# Reviewing nanobody designs against a Bergeyella cardium DUF4286 protein

The binder covered a surface of the DUF4286 family protein from Bergeyella cardium made of several strands and an adjoining loop. The target sequence may represent just one domain.

Target sequence: MSILSLTFHCPEAVIKNWEKYFNQQLLQSIQGFKSVHQHIFSEIYSEMINEGKNYNLLLFFSTSSDRDDFLNSELLHLKDTIETIFSGEVMTFATLLNAISSSL

Starting nanobody sequence: QVQLVESGGGLVQAGDSLRLSCAASGRLSDILAMGWFRQAPGKERERVASIILKGGKTDYADSVKGRFTISRDNAKRTLYLQMNTLKPEDTAVYYCAAEDYLGAMYWGQGTQVTVSS

Folding the sequences together gives this model.
């Protein structure tokens, strides 16, 4: 099971607009990602950051090939959309994870 | 992986100033924020100050606002804590910390600050 972890850092000023974007656009986009079989969207708790919020999106793929295709296609489009909507204020970080064990 | 080494601790008197330094090595591209925490004997570790690396937004615990200043030097890969008007209650081990964008924390070994009355 191949996983893509996306972390979004949203400064305080954009949180309200981010939550609207998430609920109105991002969730629908995730449902349209044909190679993605499951997702988990979460808030990251931080000991260090009091202002702003960090969100994490886990995307689950059957194969590393499907994930690689996503990285070079849908992910680039998603990052461009976020850059445009938020004028570059939302930071996006990507991490590749390969599941060793899961009960999900 | 980031590695953090603190320096600049010591024994001082109330009203004195100290400047702590934290040398960072390794990859900082995955680090969202850096900061200082402290732990006094018998107390929980508390956040003292933090800085978000992109944009430089700082935040401080109420107990140190106006007395402590966090700053960084990107060229030297160094985080600083300027501590002014030190009080006995500032006595603690001070830890440099980094938080990556997955929420993982990286800690230095700590440096002792002792403020005598």
């Amino acid at each position: 099971m191949s996983i893509l972890s996306l972390t979004f850092h949203c400064p305080e000023a954009v949180i309200k607009n981010w939550e609207k974007y998430f609920n109105q656009q991002l969730l629908q986009s995730i449902q349209g990602f044909k190679s993605v079989h499951q997702h988990i969207f979460s808030e990251i708790y931080s000991e260090m950051i009091n202002e702003g919020k960090n969100y994490n999106l886990l995307l689950f793929f059957s194969t590393s090939s499907d994930r690689d295709d996503f990285l070079n296609s849908e992910l680039l489009h998603l990052k461009d959309t976020i850059e445009t909507i938020f004028s570059g204020e939302v930071m996006t970080f990507a991490t590749l994870l390969n599941a060793i064990s899961s009960s999900l | 992986q980031v590695q953090l080494v603190e320096s600049g601790g010591g024994l001082v008197q109330a009203g004195d100033s100290l400047r702590l330094s934290c040398a960072a090595s390794g990859r900082l591209s995955d680090i969202l924020a850096m900061g200082w925490f402290r732990q006094a004997p018998g107390k929980e570790r508390e956040r003292v100050a933090s800085i978000i690396l992109k944009g430089g937004k700082t935040d401080y615990a109420d107990s140190v606002k106006g007395r402590f200043t966090i700053s960084r030097d990107n060229a030297k890969r160094t985080l600083y804590l300027q501590m002014n008007t030190l009080k006995p209650e500032d006595t603690a081990v001070y830890y440099c910390a980094a938080e990556d964008y997955l929420g993982a924390m990286y800690w230095g070994q700590g440096t002792q600050v002792t403020v005598s009355s």

The strands presented Thr7, His9, Ile44, Met91 and Phe93, and the loop ran from Tyr45 to Glu51, with Met48 and Ile49 in its middle. Numbering is sequential along each chain and follows no antibody scheme. All structures and binding changes were computed from predicted interfaces, and none was measured. Each design carried one or two swaps in the nanobody and was compared with the parent, the best design up to that point.

## Design 1: D59T and G103L

Binder Asp59, in CDR2, lay near the like charge of target Glu51, and Gly103, in CDR3, grazed target Ile44. When both swaps were introduced, the predicted complex was weaker. No reliable pose emerged, so any benefit from removing the charge could not be seen.

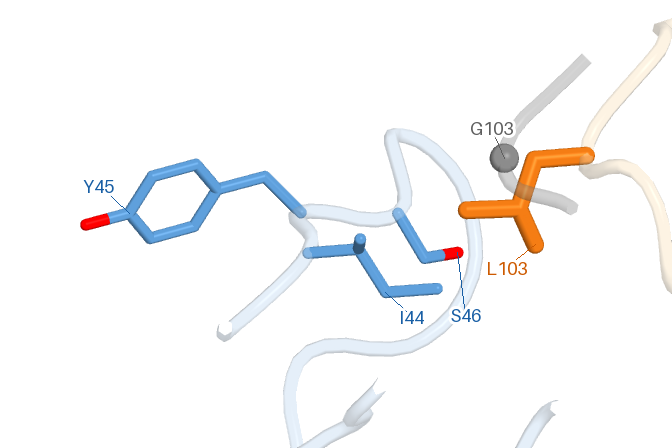
G103L beside target Ile44, Tyr45 and Ser46, with the old side chain gray, the new one orange and target residues blue. These views use one predicted model apiece and draw its polar contacts as dashes; only those that persist from model to model count as bonds in the text.

## Design 2: G103L

Here leucine replaced Gly103, next to target Ile44, with no other swap. Owing to G103L, the modelled complex weakened. Its pose was again uncertain. Leucine alone was thus enough to hurt, perhaps because the site had little room or the loop needed glycine's flexibility.

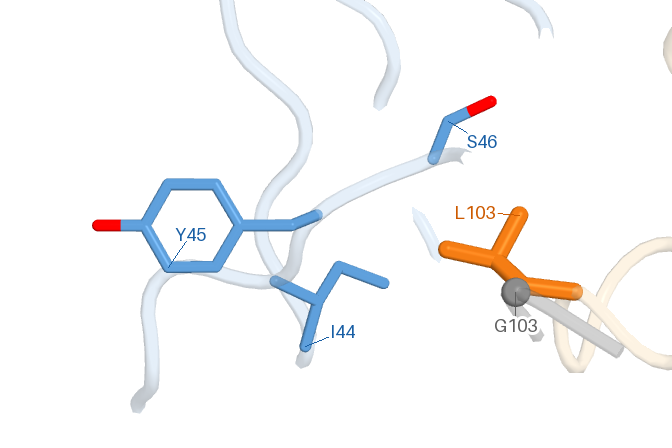
G103L with target Ile44, Tyr45 and Ser46.

## Design 3: M34W

Binder Met34, in CDR1, made only glancing contact with target Met48. Introducing M34W left predicted binding about the same. Tryptophan touched Met48 just as lightly, suggesting that its bulk lay away from the interface. Binder Ser50 lost its hydrogen bond to the Met48 backbone at no evident cost.

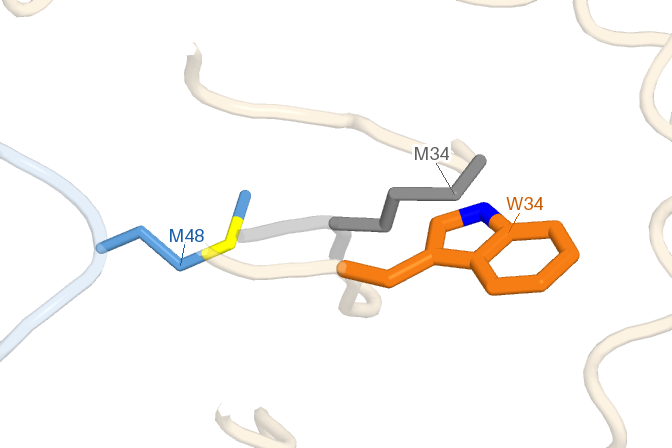
M34W with target Met48.

## Design 4: G35S

Binder Gly35, in CDR1, sat at the edge of target Met48. The binder bearing G35S was predicted to engage the target far less tightly than the parent. It could not be placed with confidence. Since serine is small, the likely reading was that any side chain here would crowd the space Met48 occupied.

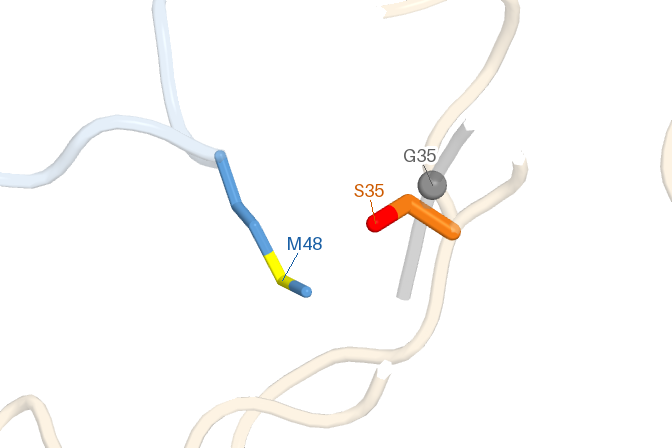
G35S with target Met48.

## Design 5: E99H and L102V

In CDR3, Glu99 hydrogen-bonded to target Ser46 and rested against Ser46 and Met48, while Leu102 skimmed target Ser5, Thr7, Ile44, Asn56 and Thr95. On a quick pass, the pair seemed to hurt predicted binding badly. No dependable pose remained. Losing the carboxylate that held the target loop was a plausible cause, but neither swap was tested alone.

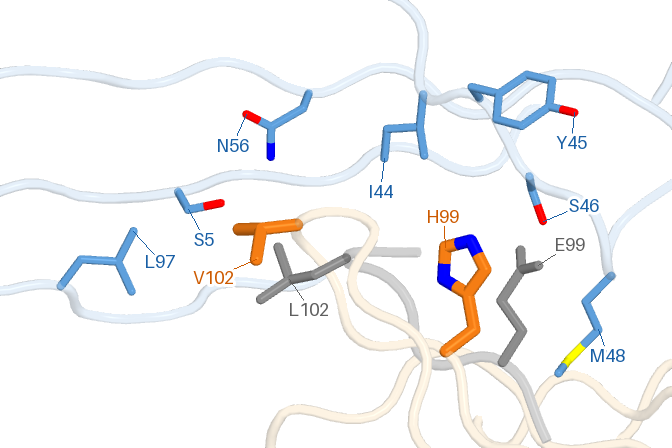
E99H and L102V with target Ser5, Ile44, Ser46, Met48 and Asn56.

## Design 6: S50L and L102H

Binder Ser50, in CDR2, touched target Met48 and hydrogen-bonded to its backbone, and Leu102 lay loosely over the target strands. With both swaps in place, the computed complex was weaker.

Leu50 kept the Met48 contact without the bond, and His102 bonded to target Thr95. Binder Arg47 gained bonds to target Asn50 and the Met48 backbone, while binder Ala33 left Met48. The added bonds did not pay off, and the contacts did not show which swap was responsible.

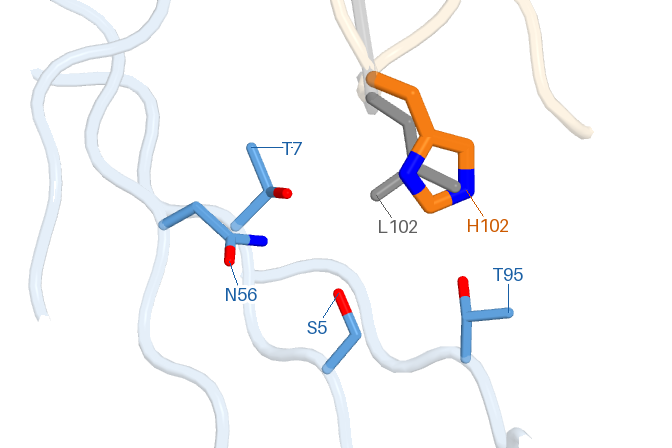
L102H with target Ser5, Thr7, Asn56 and Thr95.

## Design 7: S50T

Threonine replaced binder Ser50, whose hydroxyl was placed by the backbone of target Met48. After S50T, the predicted complex held about as before. Thr50 still leaned on Met48, but the hydrogen bond was gone and binder Ala33 no longer met target Ile49. That bond appeared dispensable, as it had with M34W.

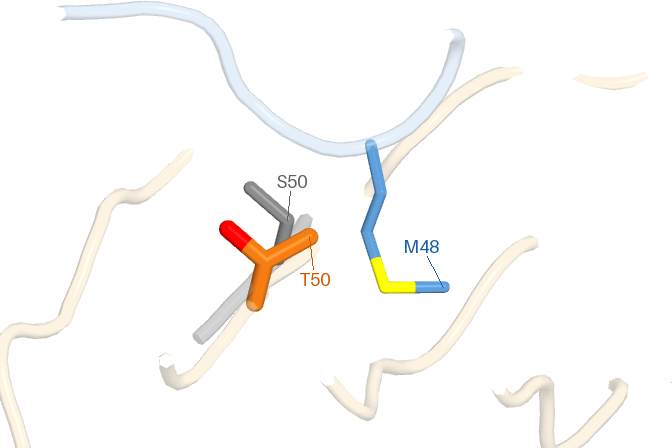
S50T with target Met48.

## Design 8: Y101W

Binder Tyr101, in CDR3, lay against target Thr7 and Phe93, with a backbone hydrogen bond to Thr7 and another bond to Thr95. Introducing Y101W raised predicted binding greatly, and this design became the parent.

Trp101 kept Thr7 and Phe93 and reached target His9 and Met91. Both of tyrosine's bonds disappeared, as did the binder's Ala33 contact with Ile49 and its Ser50 bond to Met48. The larger indole probably covered enough of the strand face to outweigh those losses.

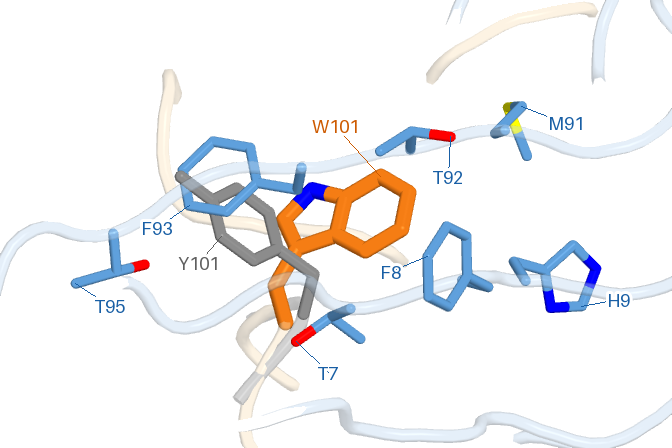
Y101W with target Thr7, His9, Met91, Phe93 and Thr95.

## Design 9: D30E

Binder Asp30, in CDR1, rested on target Phe93. The binder bearing D30E was expected to engage the target about as tightly as the parent. Glu30 made the same contact, so the extra methylene apparently found nothing new.

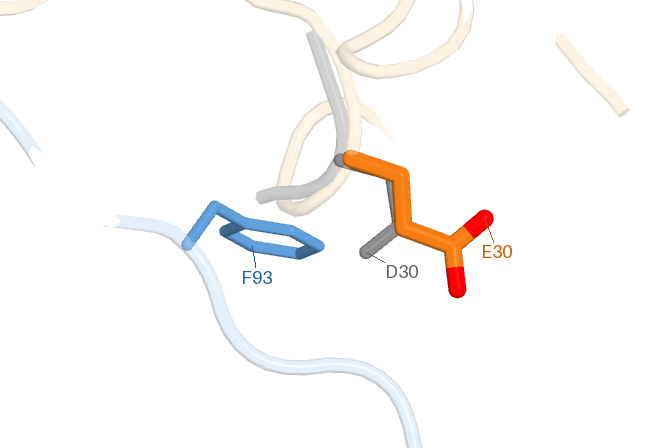
D30E with target Phe93.

## Design 10: L102K

Binder Leu102 brushed target Ser5, Thr7, Ile44 and Asn56. At first look, L102K seemed to hurt predicted binding. Lys102 lay against target Thr95 with no salt bridge, so its charge may have gone uncompensated. Valine and histidine had also appeared in weaker designs, though only alongside other swaps.

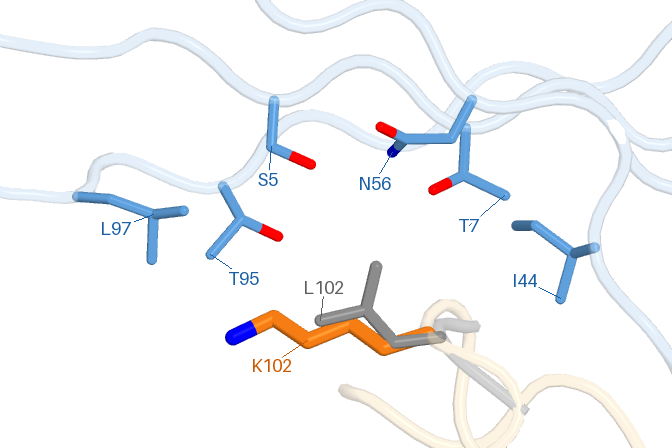
L102K with target Ser5, Thr7, Ile44, Asn56 and Thr95.

## Design 11: L32I and G35R

In CDR1, Leu32 sat against target His9, and Gly35 bordered target Met48. When these swaps were made, the predicted complex was far weaker. It had no trustworthy pose. Given the result with serine, arginine at position 35 was the likelier cause, and the effect of Ile32 remained unknown.

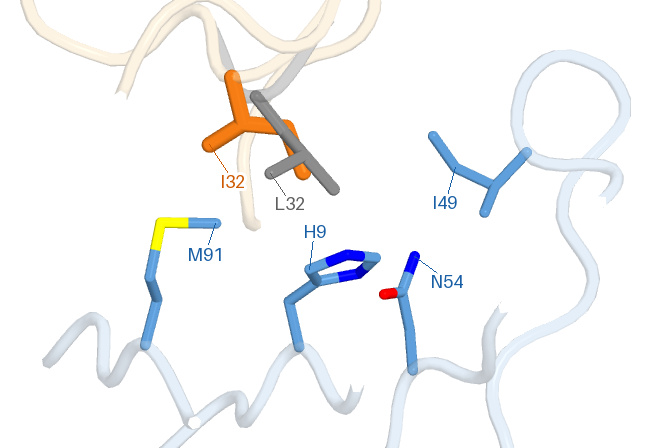
L32I overlaid on the parent's pose, with target His9, Ile49, Asn54 and Met91.

## Design 12: S29Y and D30G

Both CDR1 residues faced target Phe93, Ser29 faintly and Asp30 more closely. With the two swaps, the modelled complex stayed about as strong as before. Tyr29 settled against Phe93 while Gly30 hardly reached it, so one contact may simply have replaced the other.

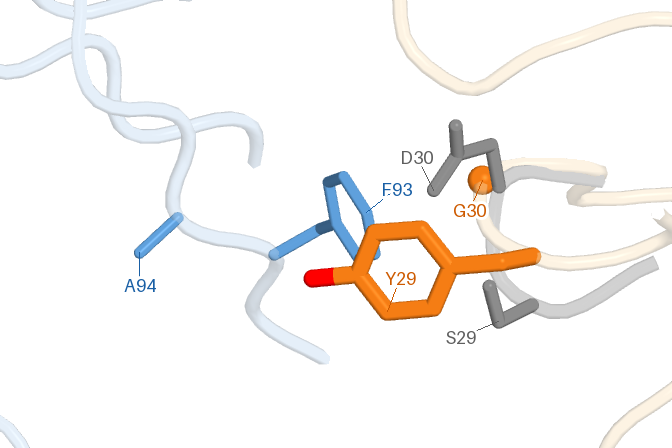
S29Y and D30G with target Phe93 and Ala94.

## Design 13: G103A

In this parent, binder Gly103 grazed target Ile44 and Tyr45. Introducing G103A left predicted binding essentially intact. Alanine made the same light contacts. Glycine itself was therefore not required, which pointed to size as leucine's problem.

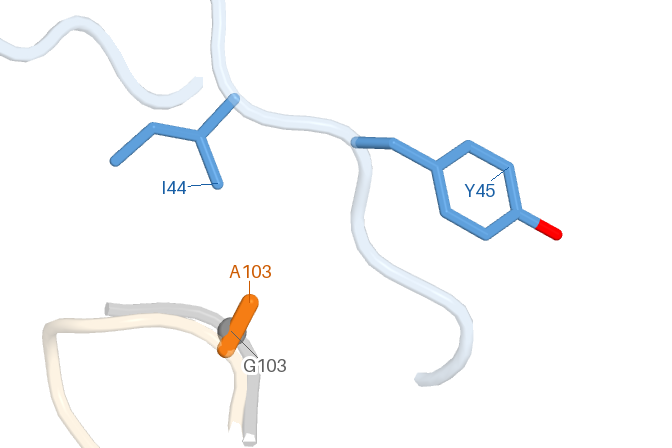
G103A with target Ile44 and Tyr45.

## Design 14: M34Y and I52S

Binder Met34 scarcely met target Met48, whereas Ile52, in CDR2, pressed on target Ile49. The binder bearing both swaps was predicted to engage the target far less tightly than the parent. Its placement was unresolved. Because position 34 had accepted tryptophan, suspicion fell on the lost hydrophobic contact at position 52, although I52S was never isolated.

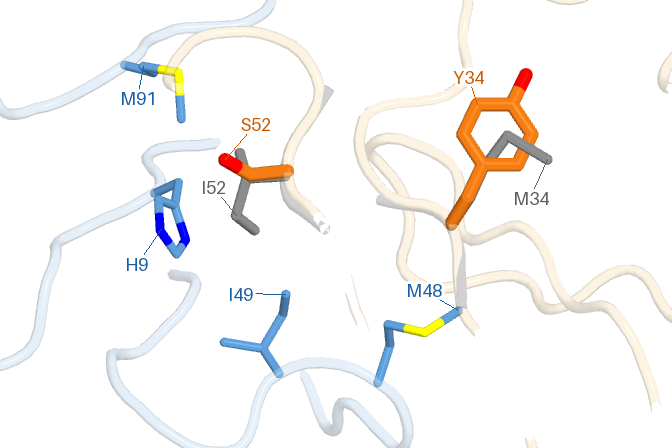
I52S and M34Y overlaid on the parent's pose, with target His9, Met48, Ile49 and Met91.

## Design 15: S50Y and D59S

In CDR2, Ser50 touched target Met48, and Asp59 still sat close to the negative charge of target Glu51. On a quick pass, the pair seemed to help predicted binding, and this design became the parent.

Tyr50 lay along target Met48 and Ile49 and hydrogen-bonded to Asn50 and to the backbone of Asn50 and Glu51. Ser59 bonded to Glu51. Binder Ala33 regained Ile49, and binder Arg47 bonded to the backbone of target Glu47 and Met48. Both a longer reach along the loop and relief of charge repulsion could have contributed, and the credit could not be divided.

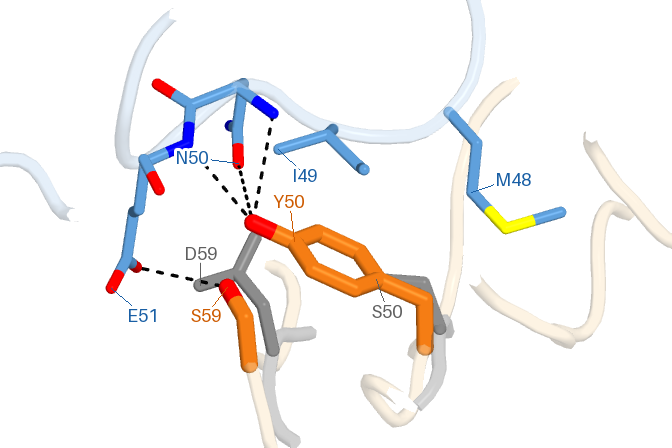
S50Y and D59S with target Met48, Ile49, Asn50 and Glu51.

## Design 16: K54T

Binder Lys54, in CDR2, lay against target Met91. When K54T was introduced, the predicted complex was scarcely different. Thr54 kept the contact, suggesting that it needed neither lysine's length nor its charge.

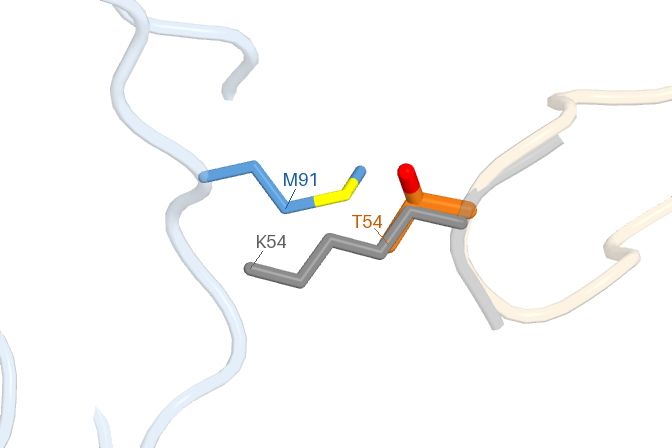
K54T with target Met91.

## Design 17: K57V and G103L

Binder Lys57, in CDR2, had formed a salt bridge with target Glu51 at the start but now only skimmed target Pro11. Gly103 bordered target Ile44 and Tyr45. Owing to the two swaps, the computed complex weakened.

Val57 had no lasting contact, while Leu103 pressed into target Ile44, Ser46 and Asn54. Binder Ile52 moved from target Ile49 to His9, Leu32 left His9, and Tyr50 lost its bond to the Glu51 backbone, though Trp101 gained a backbone bond to Thr7. Leucine, already costly alone, may have nudged the binder out of position.

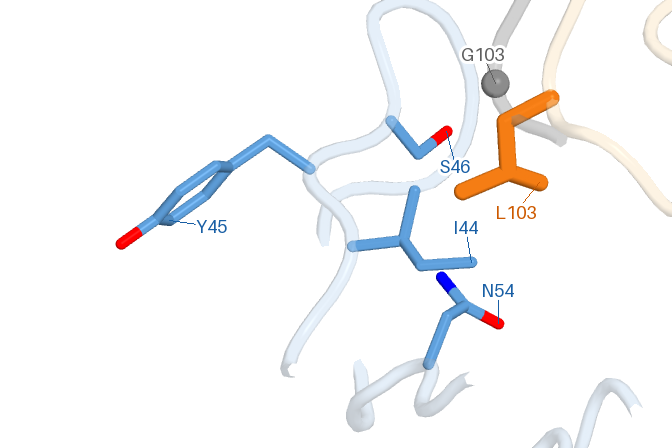
G103L with target Ile44, Tyr45, Ser46 and Asn54.

## Design 18: G103R

Arginine replaced binder Gly103 beside target Ile44 and Tyr45. Introducing G103R lowered predicted binding sharply. Arg103 contacted target Ile44 and Ser46 and hydrogen-bonded to Asn54. Meanwhile, binder Leu32, Trp101 and Met105 lost touch with target His9, Thr92 and Glu47, respectively. As with leucine, new local contacts seemed to come at the expense of the wider fit.

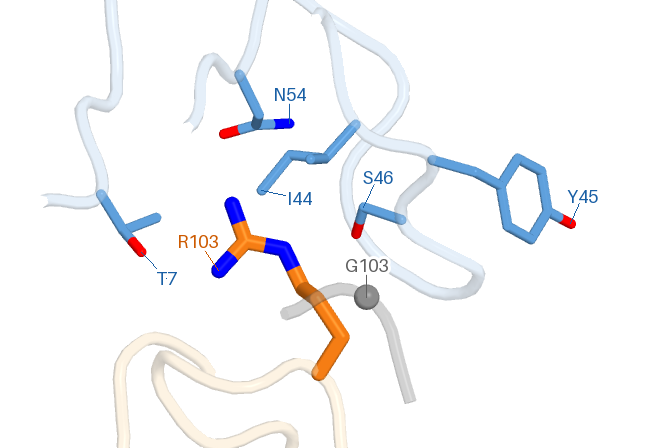
G103R with target Thr7, Ile44, Tyr45, Ser46 and Asn54.

## Design 19: K57Q and W101F

Binder Lys57 just reached target Pro11, and Trp101 spanned target Thr7, His9, Met91, Thr92 and Phe93. The binder bearing both swaps was predicted to engage the target less tightly than the parent.

Gln57 had no stable partner. Phe101 made a backbone bond to Thr7 but, like the original tyrosine, covered only Thr7 and Phe93. The smaller ring was the likely cause, though a cost from losing Lys57 could not be excluded.

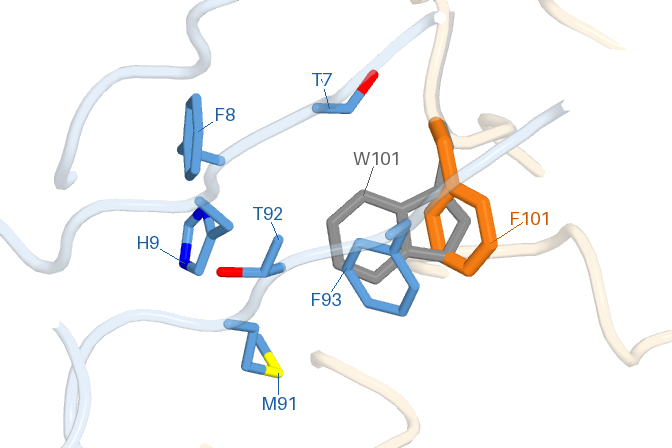
W101F with target Thr7, His9, Met91, Thr92 and Phe93.

## The best design

Design 15 was best overall, carrying Y101W, S50Y and D59S. It was predicted to bind far better than the starting nanobody, and its interface was modelled with confidence.

Final nanobody sequence: QVQLVESGGGLVQAGDSLRLSCAASGRLSDILAMGWFRQAPGKERERVAYIILKGGKTSYADSVKGRFTISRDNAKRTLYLQMNTLKPEDTAVYYCAAEDWLGAMYWGQGTQVTVSS

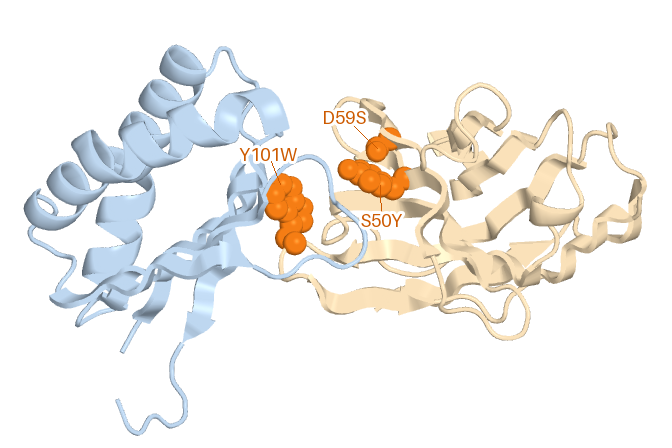
The final complex, with the target pale blue, the binder pale orange and the side chains that differ from the start as orange spheres.

## What this target wants from a binder

On the strands, the predictions favored a broad aromatic side chain at binder position 101. Tryptophan reached from target Thr7 and Phe93 across to His9 and Met91, and it gave the clearest gain from a single swap.

On the loop, they favored nonpolar contact with target Met48 and Ile49, supplied by binder Leu32, Ala33, Phe37, Tyr50, Ile52 and Met105. Hydrogen bonds surrounded that contact: binder Glu99 held target Ser46, Glu99 and Arg47 held the backbone of Glu47 and Met48, and Tyr50 held Asn50 and the Glu51 backbone. Tyr50 was favored as a pair with Ser59, a neutral donor that replaced an acid facing target Glu51.

The predictions also favored keeping glycine at binder position 35, glycine or alanine at 103, and leucine at 102. Glu99 and Ile52 looked worth preserving, on the weaker evidence of paired swaps. Positions 29, 30, 34 and 54 tolerated change without a predicted gain. The swaps to avoid were a side chain at 35, bulk at 103 and lysine at 102, even where they offered a new contact.